Fitting a helical minibinder to a VOC family protein

This site on a VOC family protein mixes two kinds of chemistry. Methionines and prolines offer greasy surface, while the charged and polar groups beside them need partners if they are to give up water. A binder, here a 77-residue, three-helix minibinder, has to satisfy both. All structures and binding outcomes below are computed predictions, not measurements.

Target: MKEFNAYLNFSGNCRQAMEFYAKCLDADVQIMPFSQGPMEVTPETKDMVLHSRLSKGDQVIMASDCPPGTPMTVGNNVSICINCESRDEVDKFFGSLGEKGNVILPVQDMFWGAYFGMLTDQFGINWMLNFETPKAS

Starting binder: SARRRLIRRTARLLRSLQRQLNVIEGTDFDYDFGDDDTDPEIDAQIDAVLAGFSKEDLMGMFRNYLRILRILVALEQ

The two are predicted to dock like this:
Amino acid sequence: MKEFNAYLNFSGNCRQAMEFYAKCLDADVQIMPFSQGPMEVTPETKDMVLHSRLSKGDQVIMASDCPPGTPMTVGNNVSICINCESRDEVDKFFGSLGEKGNVILPVQDMFWGAYFGMLTDQFGINWMLNFETPKAS
Amino acid sequence: SARRRLIRRTARLLRSLQRQLNVIEGTDFDYDFGDDDTDPEIDAQIDAVLAGFSKEDLMGMFRNYLRILRILVALEQ
């Protein structure tokens, strides 16, 4: 196995979500709209995303908008975990990703030594923010 | 119908993705995606756009739109 990559499906707000993640995570984003493919372009679909890529270092998340009429269900059973470099990074990402979202577990020190929190963002994506505290002794 | 138009447009995208992946890999896969809605000028425009994408992006798009095509075809049955 070489790597895991998430692919996210949205129902019309993929551009807003991916640009939001780029700002929150200080990551790069590339977006290809429906207008560059064979999809029907209307006032309702002109900003819909045919393909997008969010990248930070070697890490990649791809996403697109499901074409209108494609069934899609937002669930609570899958989360993306970000393993942060520091407690400050956990606080920064939790605060920014959580804007207009829902806190599931406030960031706190866990009994196993992690600095950890859980949230659902404003686009319905579930996130875990984690920093493994270095073993002092 | 709107769904049938979407099936045709999704199949067109998959054919273009297959062509570009064949170019990158030096292969000649010719999978039949169903409806054959060809337009050489539109196909050439899409192929030109796809040629600028990495293999990883093209594979991601292919997997995603193949999944979407399968869902849409099942709904027509």

Each design adds substitutions to the best binder so far, the template, and is compared with it.

We begin with R5→M/L6→F/M61→R/L72→E. In helix 1, R5 pairs with the target's E40 and L6 rests on its P67. In helix 3, M61 covers target L50 and H51, and L72 grazes target G69 and T70. The change is predicted to hurt binding. No reliable pose emerges, but losing a salt bridge and putting charge on a greasy patch are both plausible costs.

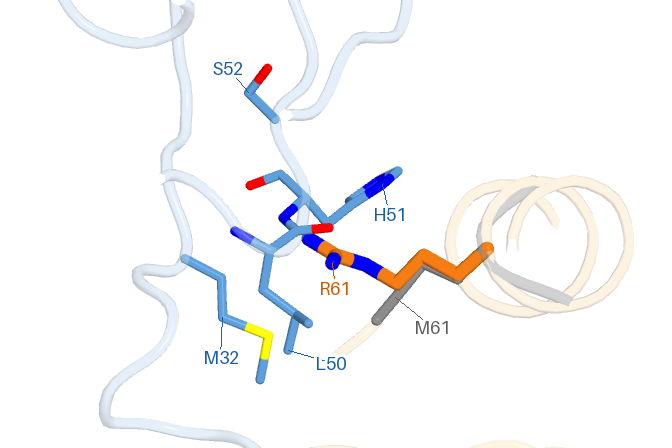
M61→R, overlaid on the template's pose near target M32, L50 and H51, with the old side chain gray, the new one orange and target residues blue. Only one of the repeated predictions is pictured each time, with dashes for its possible hydrogen bonds; the discussion ignores those that don't recur across predictions.

Next is R9→L/L13→V/M61→L. R9 lies along target P38, M39 and E40, hydrogen-bonding to the P38 backbone. L13 also touches that proline, and M61 covers target L50 and H51. Relative to the template, this is a poorer binder in the model. Its pose is uncertain, though leucine could not supply the arginine's side-chain hydrogen bond.

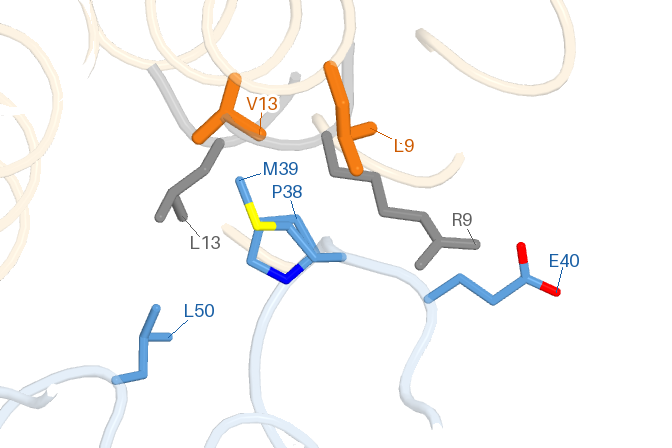
R9→L/L13→V beside target P38, M39, E40 and L50.

R9→Q/V49→I/M61→K replaces the same arginine and methionine, plus V49 in helix 2, which touches target M32. The variant's predicted hold on the target is looser. Again the pose is unresolved; shortening R9 and charging position 61 are both suspects.

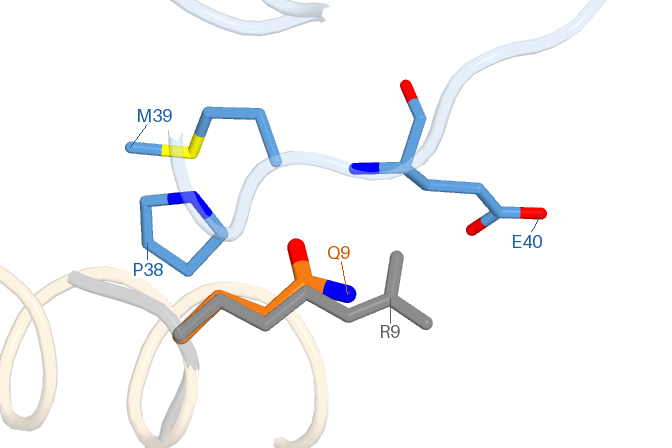
R9→Q, overlaid on the template's pose near target P38, M39 and E40.

Y65→F/R70→L/I71→R alters helix 3. Y65 sits against target M39 and L50, hydrogen-bonding to the latter's backbone, R70 has no lasting contact, and I71 meets target P71. Computed affinity stands below the template's. There is no dependable pose, but phenylalanine lacks the hydrogen-bonding hydroxyl, and arginine may suit a proline ring less than isoleucine does.

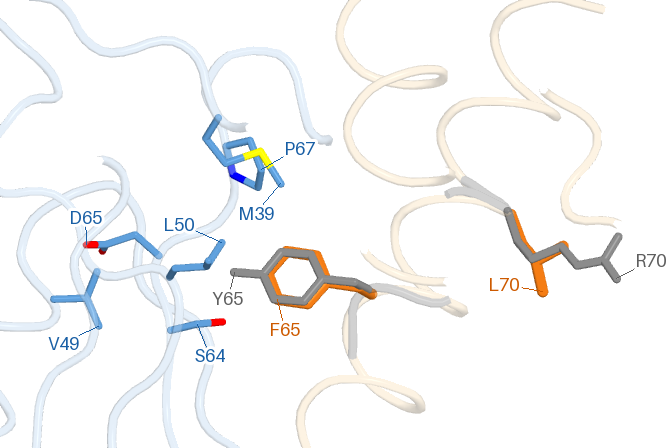
Y65→F/R70→L with target M39, L50 and P67.

Y65→W changes only that tyrosine against target M39 and L50. The modelled interface binds better, and this becomes the template. W65 keeps both contacts and the backbone hydrogen bond while reaching target F34 and P67. The indole likely fills more of this hydrophobic surface while still offering a donor.

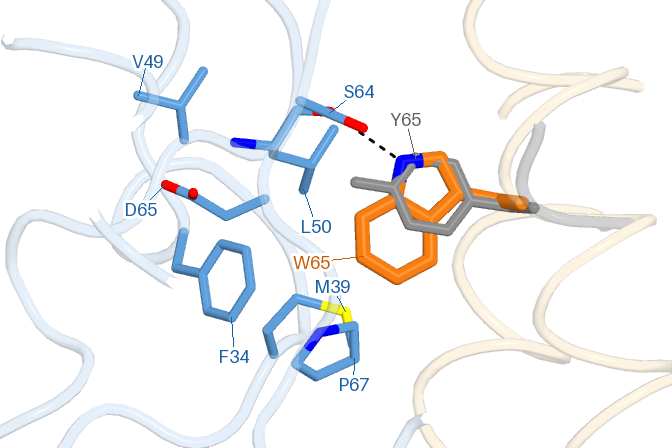
Y65→W among target F34, M39, L50 and P67.

R9→A/D57→G/I71→V shrinks three side chains: R9 on the target's P38 backbone, I71 on its P71, and D57 in helix 3, which hydrogen-bonds to its H51 and pairs with its R53. This mutant is expected to bind far less avidly. A9 still touches the loop, but the polar bonds from positions 9 and 57 vanish, V71 hardly reaches the proline, and binder N64 loses its bond to target Y7. These losses probably add up.

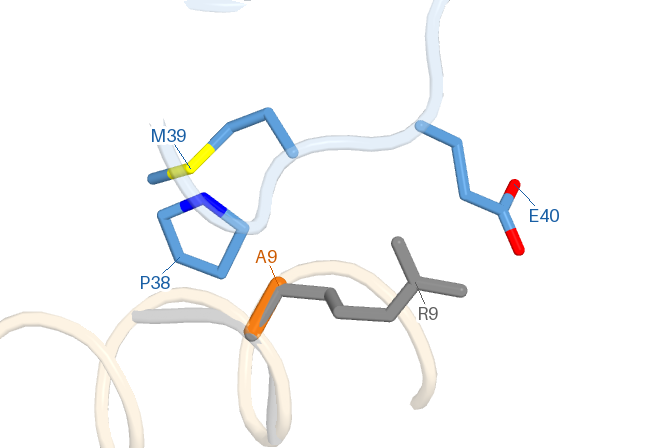
R9→A beside target P38, M39 and E40.

In T10→I/F53→V/E56→R, T10 grazes target M39 and loop residue F53 lies on target M32 and H51. E56, in helix 3, pairs with target R53 and touches target M62, but sits near the like-charged target E3. The change is predicted to help binding and is carried forward. R56 forms a salt bridge with that E3, hydrogen-bonds to target N5 and lies across target V60 and M62. I10 and V53 make only glancing contact, so relieved repulsion is the likeliest explanation, though it is not tested alone.

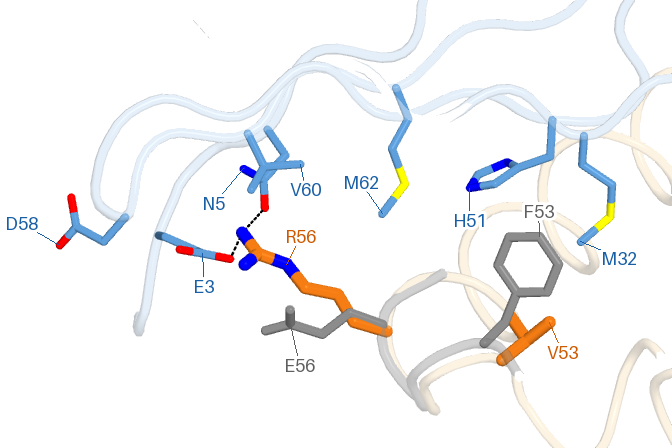
E56→R/F53→V with target E3, N5, M32, H51, V60 and M62.

D57→W/N64→Y/I71→N replaces the partner of target H51 and R53, an asparagine hydrogen-bonded to target Y7, N9 and S64, and the isoleucine on target P71. The model makes this a much poorer binder than the template. It finds no trustworthy pose, perhaps because large rings cannot reproduce the bonds of short polar side chains.

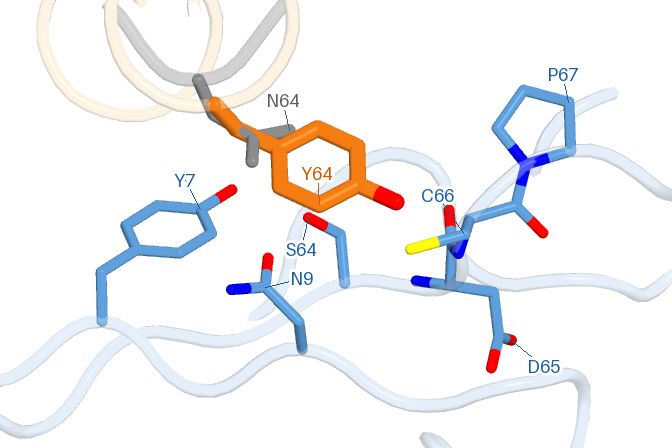
N64→Y near target Y7, N9 and S64.

L6→I/R56→I/I71→F/L75→Y involves L6 on target P67, R56 with its bridge to target E3, and two helix 3 residues on target P71. The predicted hold is looser. The proline contacts survive, but I56 keeps only target M62, so its lost polar bonds may be responsible.

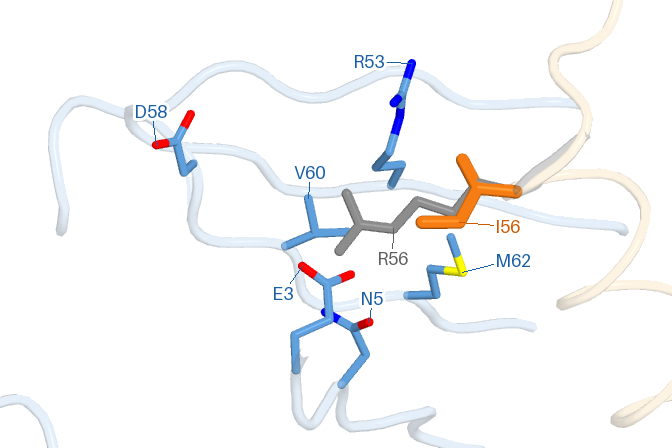
R56→I near target E3, N5, V60 and M62.

R9→F/I46→V/V49→T/L75→W changes R9 on the target's P38 backbone, I46 in helix 2 on its G37 and P38, V49 on its Q36 and L75 on its P71. Predicted affinity falls far below the template's. The last three keep their partners. F9 spreads onto target M39 and L50 but loses the hydrogen bond, and binder W65 leaves that M39, suggesting that the two rings compete.

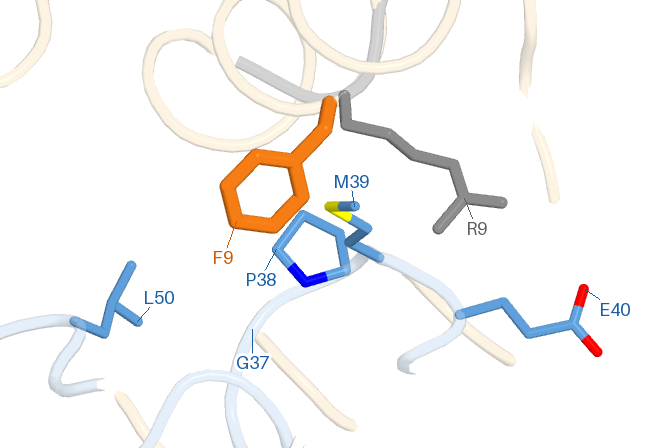
R9→F with target P38, M39 and L50.

In I42→L/Q45→R/I46→V/L66→S, only I46 starts with steady contacts, on target G37 and P38. The computed interface binds better, making this the template. In helix 2, L42 now reaches target P38, R45 hydrogen-bonds to the backbone of target S35, and V46 keeps its partners. S66, in helix 3, has no steady contact. The two new contacts probably help, but cannot be credited separately.

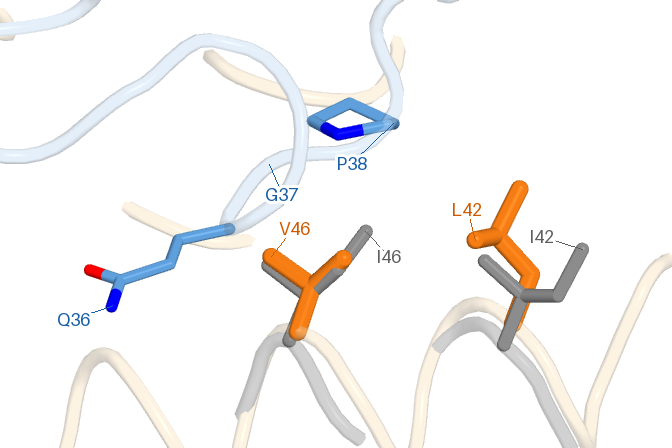
I46→V/I42→L beside target Q36, G37 and P38.

V23→K/T38→V/V46→T/M59→Y combines three binder positions lacking steady contact with V46, on target G37 and P38. The mutant should bind about as the template does, so the template stays. T46, similar in shape to valine, keeps the proline contact, and the others remain off the interface.

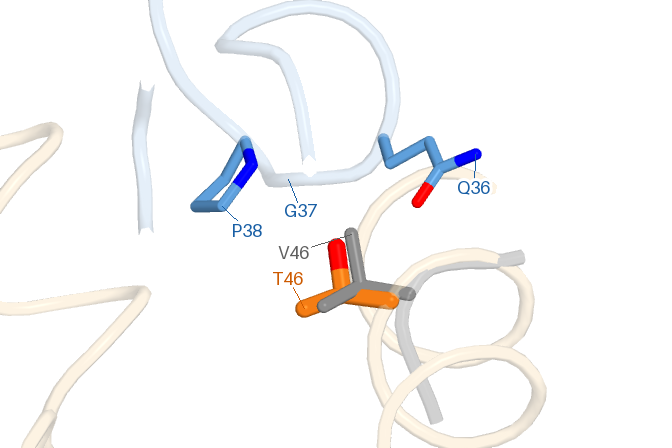
V46→T beside target Q36, G37 and P38.

R9→W/V46→W/I68→V replaces two residues on the target's P38 loop, along with I68 in helix 3, on its P67. The change is predicted to hurt binding. Both tryptophans reach target M39 and L50, and V68 keeps its contact. However, the hydrogen bond from position 9 goes, binder R5 loses its salt bridge, and binder R12 and L13 leave target P38. The added bulk may displace helix 1.

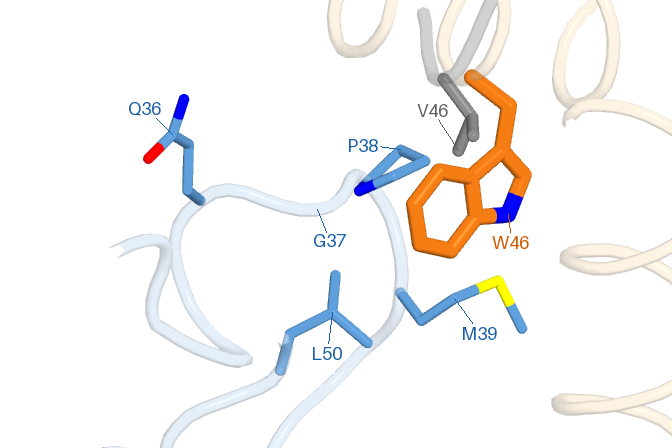
V46→W with target G37, P38, M39 and L50.

M59→Y alone changes a helix 3 residue with no steady target contact. The model gives a roughly equivalent binder, and the template is unchanged. Y59 finds no partner either, which likely explains the indifference.

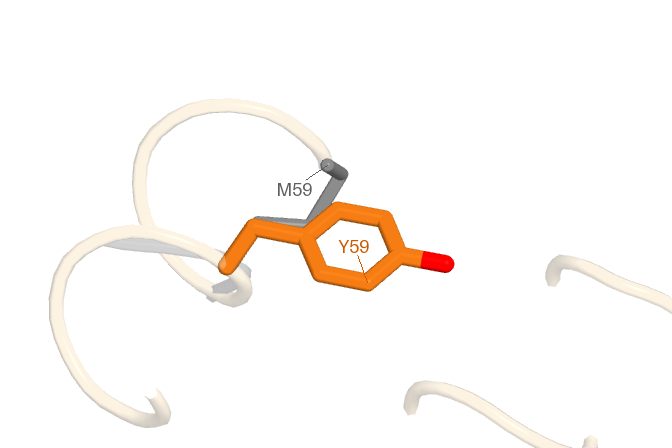
M59→Y, with no target residue close enough to draw.

In R5→E/R12→H/R67→K/L72→K, R5 pairs with target E40, R12 rests on target P38, R67 hydrogen-bonds to target N9, and L72 brushes target G69 and T70. The modelled hold is looser. H12 and K67 keep their partners, and K72 bonds to the backbone of target P68. But E5 trades a salt bridge for a nearby like charge, and binder I71 slips off target P71, either of which could outweigh that gain.

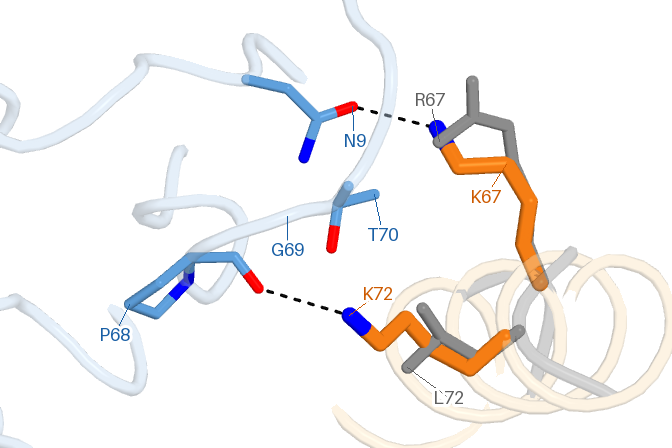
L72→K/R67→K with target N9, P68, G69 and T70.

L6→W/F29→I/D36→N changes the leucine on target P67 and two binder loop residues without steady contacts. Predicted affinity stands above the template's, and all three are kept. W6 spans target F34, M39, E40, T45, P67 and P68, while binder R45 gains a bond to the backbone of target G37. Since I29 and N36 stay off the interface, the broad indole is the probable, though not isolated, cause.

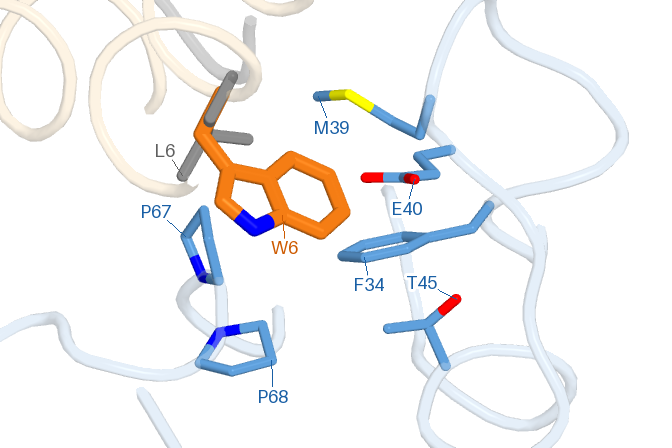
L6→W among target F34, M39, E40, T45, P67 and P68.

L13→R/V46→I/L75→M alters L13 on target P38 and L50, V46 on target G37 and P38, and L75 on target P71. The modelled interface binds much worse. M75 holds its place and R13 bonds to the backbone of target F34, but I46 loses contact, binder R9 loses its hydrogen bond and binder W6 leaves target M39 and E40. Earlier templates accommodate I46, so a charge intruding among hydrophobic residues seems the likelier trouble.

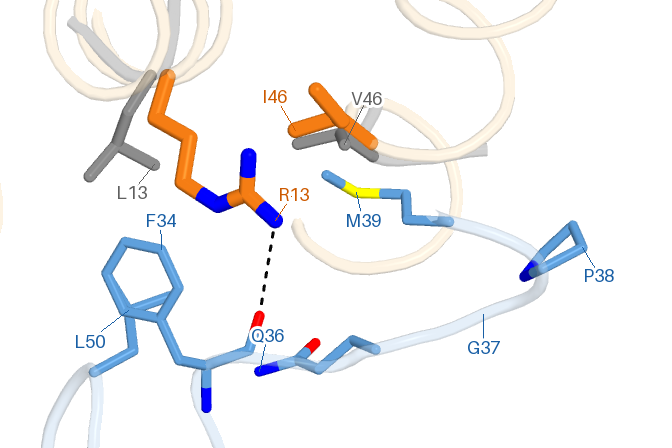
L13→R/V46→I near target F34, G37, P38, M39 and L50.

I10→Y enlarges a helix 1 residue that only skims target M39 and P67. This mutant is expected to bind less avidly than the template. Y10 settles onto both, but binder W65 loses target M39, W6 loses target E40 and I68 loses target C66. Although binder R9 gains a salt bridge to that E40, the ring apparently crowds its neighbours.

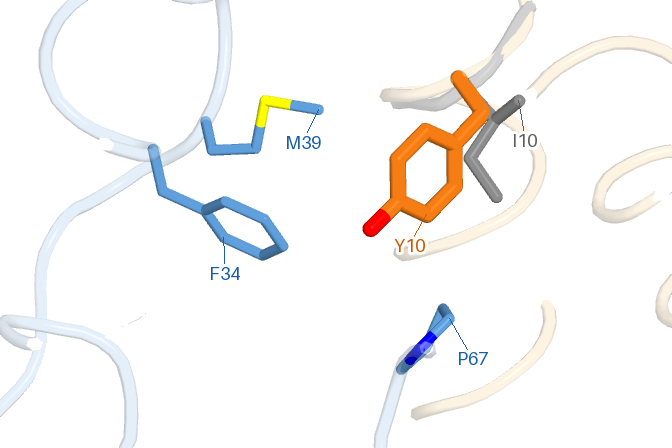
I10→Y near target F34, M39 and P67.

The best design overall is therefore the standing template, predicted to bind far better than the start, in a confidently modelled pose. It carries L6→W/T10→I/F29→I/D36→N/I42→L/Q45→R/I46→V/F53→V/E56→R/Y65→W/L66→S.

Final binder: SARRRWIRRIARLLRSLQRQLNVIEGTDIDYDFGDNDTDPELDARVDAVLAGVSKRDLMGMFRNWSRILRILVALEQ

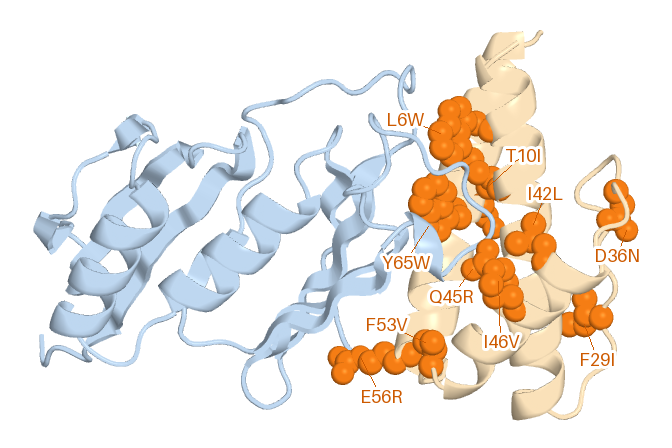
The final complex, with the target pale blue, the binder pale orange and side chains that differ from the start as orange spheres.

For this target, the predictions favor tryptophans at binder positions 6 and 65, covering target F34, M39 and P67. Around them they favor moderate nonpolar side chains: L13, L42 and V46 on target P38, M61 on target M32, L50 and H51, and I68, I71, L72 and L75 along the target's C66 to P71 stretch.

They also favor matched polar groups. Binder R5 and R56 pair with target E40 and E3, while R9 and R45 bond to the backbone around target P38. Binder D57 meets target H51 and R53, and N64 bonds to target Y7, N9 and S64.

The model disfavors an extra ring at binder position 10. With less certainty, since these substitutions come in groups, it also disfavors replacing R9, D57 or M61, adding bulk at 46, placing charge at 13, and facing the target's glutamates with acids.